# Mutating a minibinder against a bacterial dihydrofolate reductase

A binder at this site on dihydrofolate reductase from a Chitinophagaceae bacterium must cover nonpolar helical surface while accommodating the acidic and basic side chains around it. Burying the first can mean stripping water from the second.

Target sequence: MIILAAAAGKNNELGRESGVPLWDLPDEYARFRKSIIGHPIIIGRKSYDVIKEPLKGSLNIVITHNKDYNGNGALVVHSLEEALEKVKTEKIIYIIGGGYIFEMALPIADRIEISRIDASFPEATAFFPAFSTNEWTLLSSSKHGIDLRHKYAFTYEVWERKNRILSI

Starting binder, 77 residues: MKKLTKEELRKMVKEDGGLIRDFYLRSGKLTLKDEESRKILEELFEERGYTPEQKERPKNAIKYLSGELYDPDDDDF

Structure prediction before any mutation:
Amino acid sequence: MIILAAAAGKNNELGRESGVPLWDLPDEYARFRKSIIGHPIIIGRKSYDVIKEPLKGSLNIVITHNKDYNGNGALVVHSLEEALEKVKTEKIIYIIGGGYIFEMALPIADRIEISRIDASFPEATAFFPAFSTNEWTLLSSSKHGIDLRHKYAFTYEVWERKNRILSI
Amino acid sequence: MKKLTKEELRKMVKEDGGLIRDFYLRSGKLTLKDEESRKILEELFEERGYTPEQKERPKNAIKYLSGELYDPDDDDF
Repeated sequence: MIILAAAAGKNNELGRESGVPLWDLPDEYARFRKSIIGHPIIIGRKSYDVIKEPLKGSLNIVITHNKDYNGNGALVVHSLEEALEKVKTEKIIYIIGGGYIFEMALPIADRIEISRIDASFPEATAFFPAFSTNEWTLLSSSKHGIDLRHKYAFTYEVWERKNRILSI
Repeated sequence: MKKLTKEELRKMVKEDGGLIRDFYLRSGKLTLKDEESRKILEELFEERGYTPEQKERPKNAIKYLSGELYDPDDDDF
């Protein structure tokens, strides 16, 4: 099972060029970190440069064209195909971004786990790809309101790819 | 031969996503480097009535996902 995991603004905003986060949502981050424990993660080089070291509890696989890239404890690969080969025996695989990696993986993903943040971020330079409700079914939706630690409300959504109906 | 742009390759992955998925489900791979994978893709083309002209875009999309069409000067991952 291949899962795309993201948090995104109203306009699919993921992040900005500087790597400074667009938001600070501790409960969203904690839920994400718990979900990946014991499962391999696949991450693009730009996103990995922001975190600089492997997320604990998971095998980290970084995709880059740079043959000399120092993964700093992560496994370095050079294509989405190579990343998937490294984890082909795994039951659950997380793809955690960034926007370019999500675009390449969307055709082969089975689930999308996305926290939809109730705000816009005009400084964003990376975006989650649009996906069609003709191809994806919402399995669950859980809203988290604004509180002392959360400047923005967000809704945690789980989407599953629909079975393809060829004759109809 | 003119090199495809990154934006053209991204568009191909998006537009051919259904075929790419069916190829992945049947072959277990995202590559055309081996003969078995190429044979599986040709079977999909035949089943769907692809013309020779229609075959190039999905082939390029799969080559992109396997790293065969990456610009070595463009590390945008």

Every effect here was judged from a predicted model of the interface, so both structures and outcomes were computed rather than measured. Each design was made from, and compared with, the best so far, called the incumbent. Mutations always refer to the binder.

## K6F and L41A

K6, in the first helix, lay against target Y100, while L41, in the second, had no steady target contact. The pair was predicted to be neutral and was not kept. F6 still touched target Y100, but binder Y64 and F77 lost their contacts with that ring, perhaps offsetting any benefit.

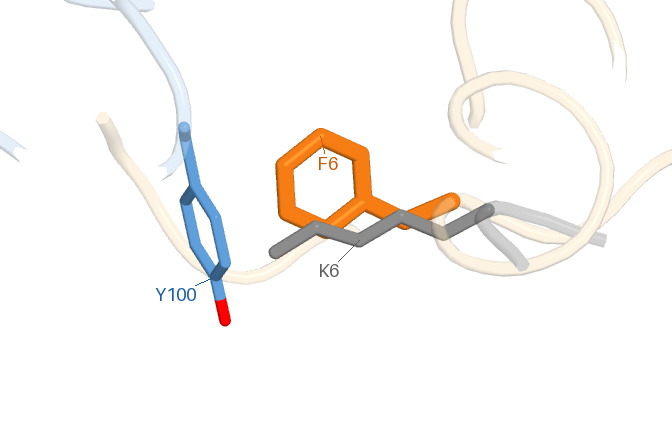
K6F beside target Y100, with the old side chain gray, the new one orange and target residues blue. Dashes in these pictures mark polar contacts in a single prediction; the description keeps to bonds found in a majority of the models.

## R10K and G17S

In the first helix, R10 touched target Y100 and formed a salt bridge with target E103; G17 grazed target P107. No appreciable change in binding was predicted, and the starting design stayed. K10 lost the bridge but lay along target Y100, E103 and M104, and S17 met P107. The added packing may have compensated.

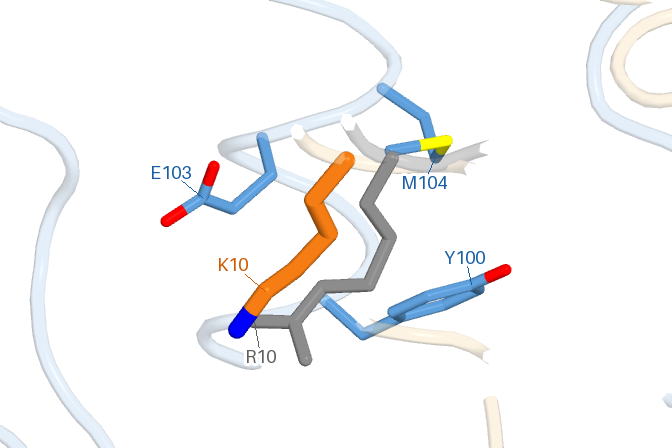
R10K with target Y100, E103 and M104.

## D22E and S27T

Further along that helix, D22 formed a salt bridge with target R164, and S27 had no steady partner. These mutations gave a predicted gain and became the incumbent. Neither new residue held a target contact, so the contacts left the gain unexplained, though the bridge was apparently dispensable.

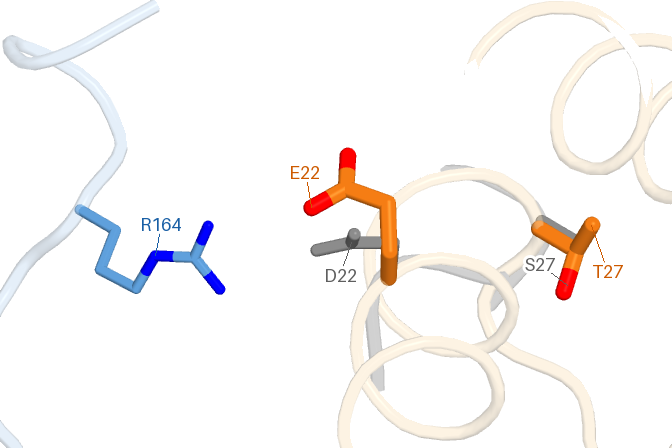
D22E and S27T with target R164.

## R10A, I20E and D75A

In the incumbent, R10 paired with target E103, I20 in the first helix rested on target P107, and D75 in the C-terminal tail paired with target K46. The predicted loss was large, and the design was dropped. It could not be placed reliably on the target. Removing salt bridges while putting a charge beside nonpolar surface was plausibly too much, but the mutations could not be separated.

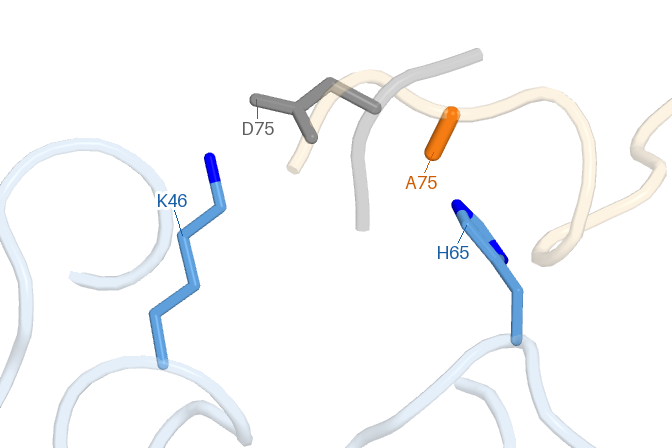
D75A, overlaid on the earlier design's pose, with target K46 and H65.

## K29Y and L30F

In the loop after the first helix, K29 brushed target E81, while L30 nestled against target L80, E81 and I108 and hydrogen-bonded to E81 through its backbone. The pair was predicted to destabilize the complex greatly and was discarded. Y29 made only glancing contacts. F30 traded target L80 for L84, and binder Y24 lost target I2, suggesting that the bulkier ring disturbed neighbouring packing.

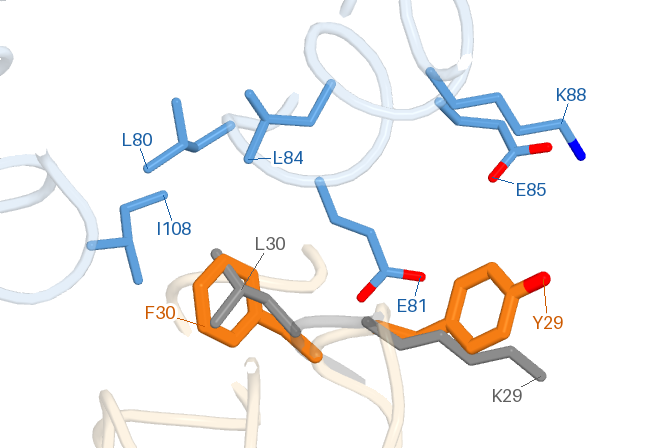
L30F and K29Y with target L80, E81, L84, E85, K88 and I108.

## K6R and L65M

K6 sat on target Y100, near the like charge of target K46. L65, in the third helix, touched target M104 and made backbone hydrogen bonds with target L80 and E81. The combination was predicted to be neutral, leaving the incumbent in place. R6 gained a salt bridge to target E103, with no evident net benefit. M65 preserved leucine's contacts, as a flexible side chain of similar size might.

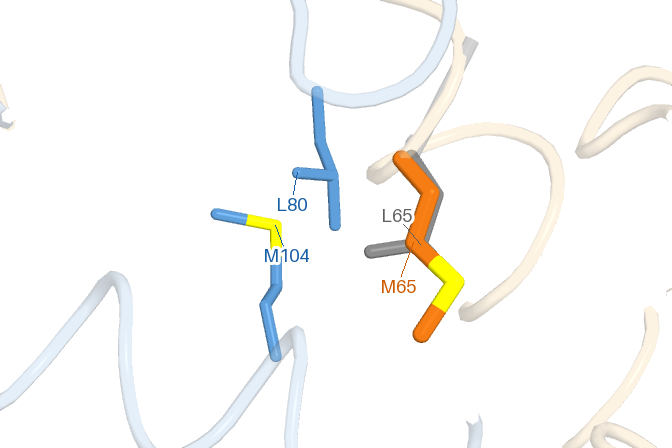
L65M with target L80 and M104.

## L9F, P52E and P72E

L9, in the first helix, contacted target Y100 and M104. Neither P52 in the third helix nor P72 in the tail had a steady target contact. Together the mutations were predicted to improve binding, and all were carried forward. F9 kept the same partners, and the glutamates found none. A larger ring may have covered the patch better, but replacing the prolines could also have mattered.

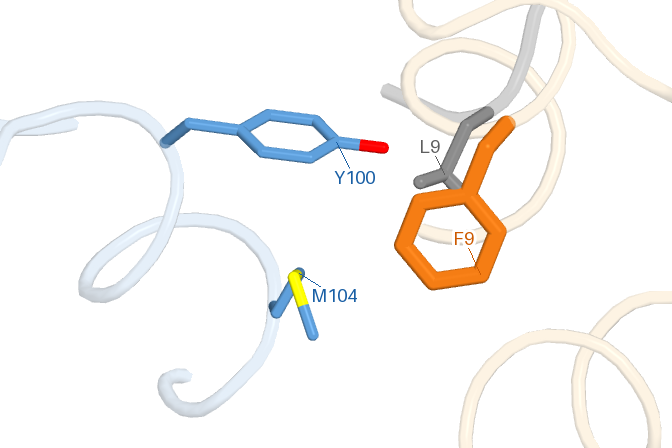
L9F with target Y100 and M104.

## K6F and D75E

K6 still lay on target Y100 near K46, and D75 was bridged to that same target lysine. This pair was predicted to be beneficial and became the incumbent. F6 spread across target Y100, E103 and M104, while binder F9, R10 and Y64 gave up contacts with Y100. E75 kept the bridge and added a hydrogen bond to target Y100. Longer reach and removal of a repulsive charge could both have helped, although K6F had brought no predicted gain alongside L41A.

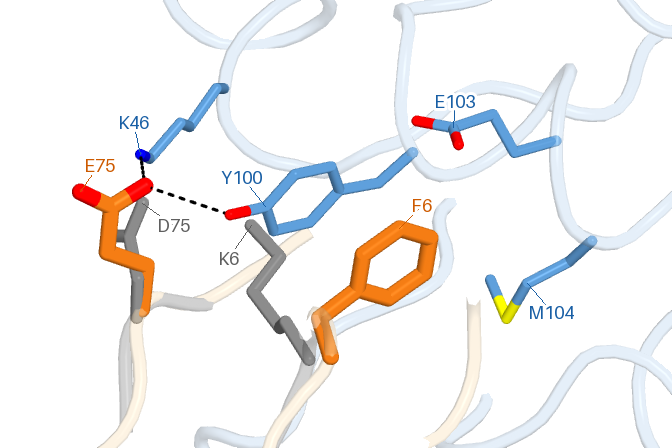
K6F and D75E with target K46, Y100, E103 and M104.

## F9Y and G28A

F9 now rested on target M104; G28, just past the first helix, had no steady partner. The design was predicted to be strongly deleterious and was set aside. No dependable bound arrangement emerged. Burying a hydroxyl could have been costly, or alanine could have strained a turn that needed glycine.

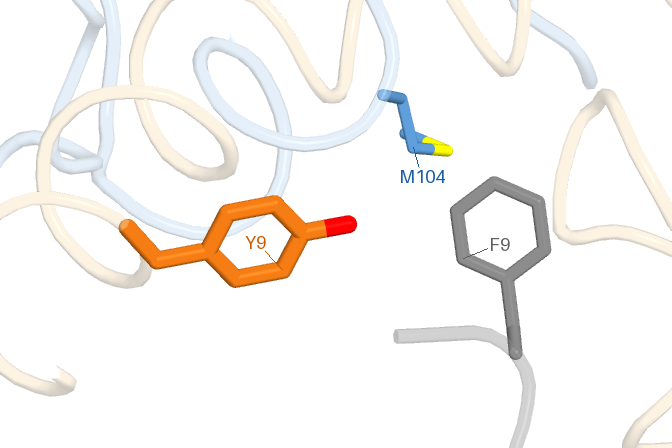
F9Y, overlaid on the earlier design's pose, with target M104.

## F9I and E75D

F9 covered target M104, and E75 linked target K46 and Y100. A large predicted loss followed, and the incumbent stood. I9 still touched target M104, but binder F6 and F77 no longer did. D75 lost both links, making a backbone hydrogen bond to target H65 instead. Since aspartate had reached target K46 in earlier designs, altered packing around the branched isoleucine may have contributed.

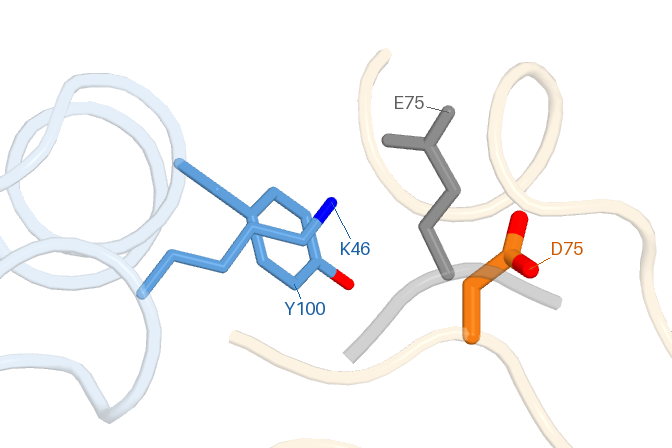
E75D with target K46 and Y100.

## R21W and F77I

R21, in the first helix, touched target P107 and R161 and formed a salt bridge with target D110. The terminal F77 sat among target I63, H65, Y100, I101 and M104, with backbone hydrogen bonds to target R45 and K46. The mutations were predicted to impair binding severely and were not kept. W21 touched more residues but could not replace the bridge. I77 retained the packing partners but lost the bond to target K46. Charge pairing or ring shape may have mattered more than breadth of contact.

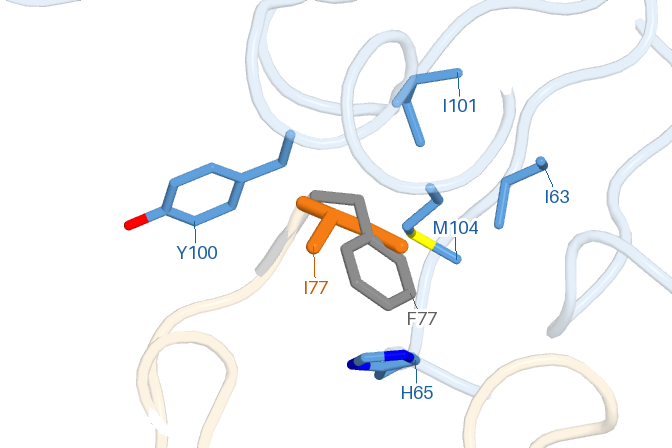
F77I with target I63, H65, Y100, I101 and M104.

## R10K, R21N and L65V

The arginines paired with target E103 and D110, respectively, and L65 lay against target M104. The complex was predicted to be much less stable, so the incumbent remained. Both bridges disappeared, although N21 hydrogen-bonded to the backbone of target P107. V65 kept its backbone bonds but shifted from target M104 to L80. R10K had been tolerated alongside G17S, which tentatively implicated the other mutations.

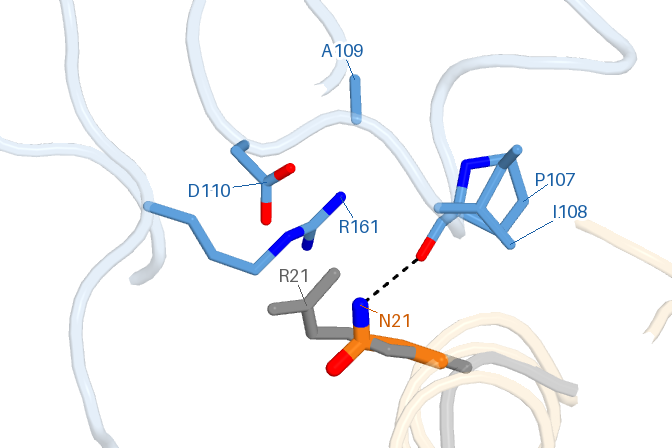
R21N with target P107, I108, A109, D110 and R161.

## R10S, Y24L and F77Q

R10 was bridged to target E103, Y24 in the first helix spanned target I2, L84 and I108, and F77 occupied its largely nonpolar pocket. This design suffered a large predicted loss and was dropped. S10 hydrogen-bonded to target E103, but L24 reached only target I108, and Q77 packed only against target Y100. Losing aromatic cover at both patches probably contributed.

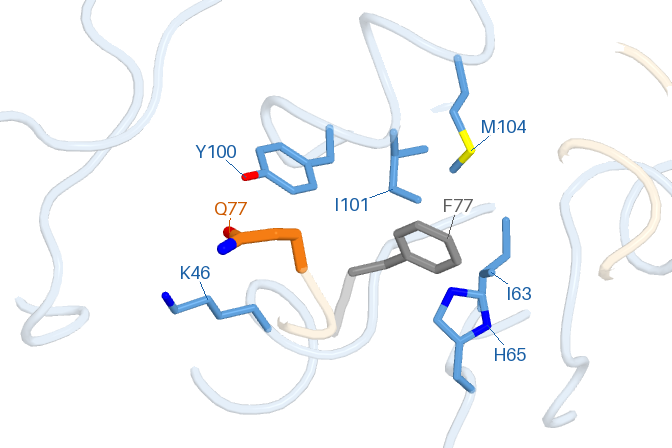
F77Q with target K46, I63, H65, Y100, I101 and M104.

## R10N and Y24Q

The same R10 bridge to target E103 and Y24 contacts with target I2, L84 and I108 were changed, this time with F77 intact. The pair was predicted to be deleterious, though less so, and was not adopted. N10 offered a hydrogen bond in place of the bridge, and Q24 retained only target I108. The milder loss was consistent with a role for F77, without isolating it.

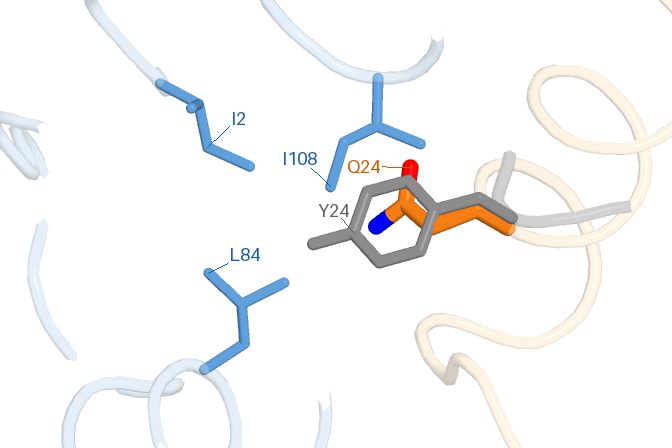
Y24Q with target I2, L84 and I108.

## R10Q, L30F and Y70F

R10 paired with target E103, L30 contacted target L80, E81 and I108, and Y70 in the tail leaned on target H65. Binding was predicted to be greatly impaired, and the incumbent was retained. Q10 made only a hydrogen bond and packing contact with target E103, while F70 preserved tyrosine's contact. F30 lost its backbone bond and again left target L80, as binder Y24 again lost target I2. That repetition suggested a poor fit for the ring.

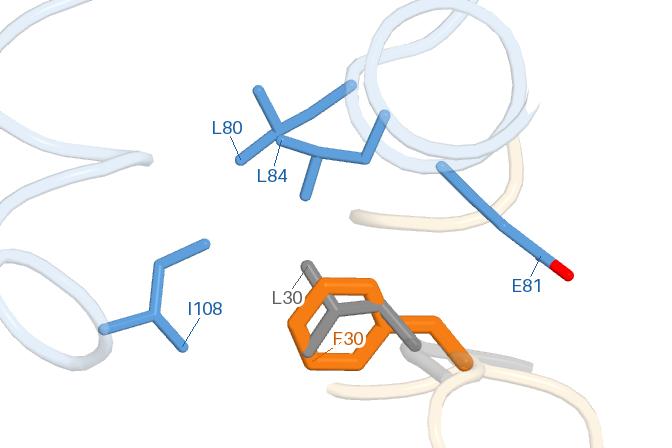
L30F with target L80, E81, L84 and I108.

## Y64H and F77N

Y64, in the third helix, rested on target M104, which also lined the pocket around F77. The pair was predicted to destabilize the complex sharply and was discarded. H64 scarcely reached target M104, and N77 lost its backbone bonds and every packing partner except target Y100. Smaller polar side chains probably left this surface poorly covered.

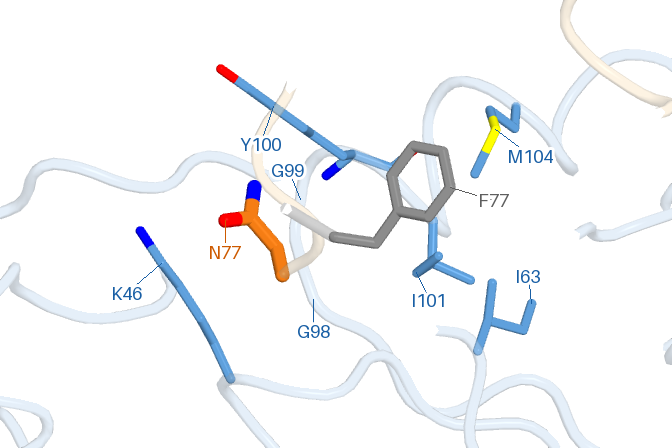
F77N with target K46, I63, G98, G99, Y100, I101 and M104.

## The best design and what the target wants

The best design carried K6F, L9F, D22E, S27T, P52E, P72E and D75E. Its interface was modelled confidently, with a large predicted gain over the start.

Final binder: MKKLTFEEFRKMVKEDGGLIREFYLRTGKLTLKDEESRKILEELFEERGYTEEQKERPKNAIKYLSGELYDEDDEDF

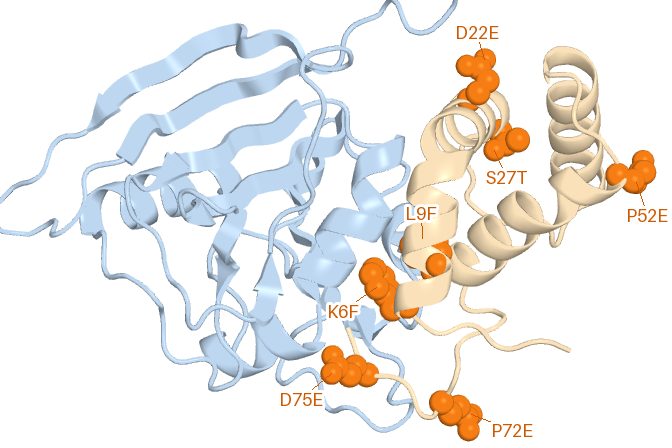
The whole final complex, with the target pale blue, the binder pale orange and side chains that differ from the start as orange spheres.

Because mutations came in groups, individual preferences remained inferences. The predictions favored nonpolar cover around target Y100 and M104, supplied by binder F6, F9, Y64, L65 and F77, with methionine tolerated at 65. At the patch formed by target I2, L80, L84 and I108, they favored an aromatic residue at binder position 24 and leucine at 30. Around these patches, they favored long charged side chains: binder R10 for target E103, R21 for target D110, and E75 for target K46 and Y100.

The predictions argued against small or polar replacements for binder Y24, Y64 and F77, branching next to the backbone at 9, 65 or 77, phenylalanine at 30, and loss of the charge at 21. Extra contacts or salt bridges alone did not ensure a predicted gain.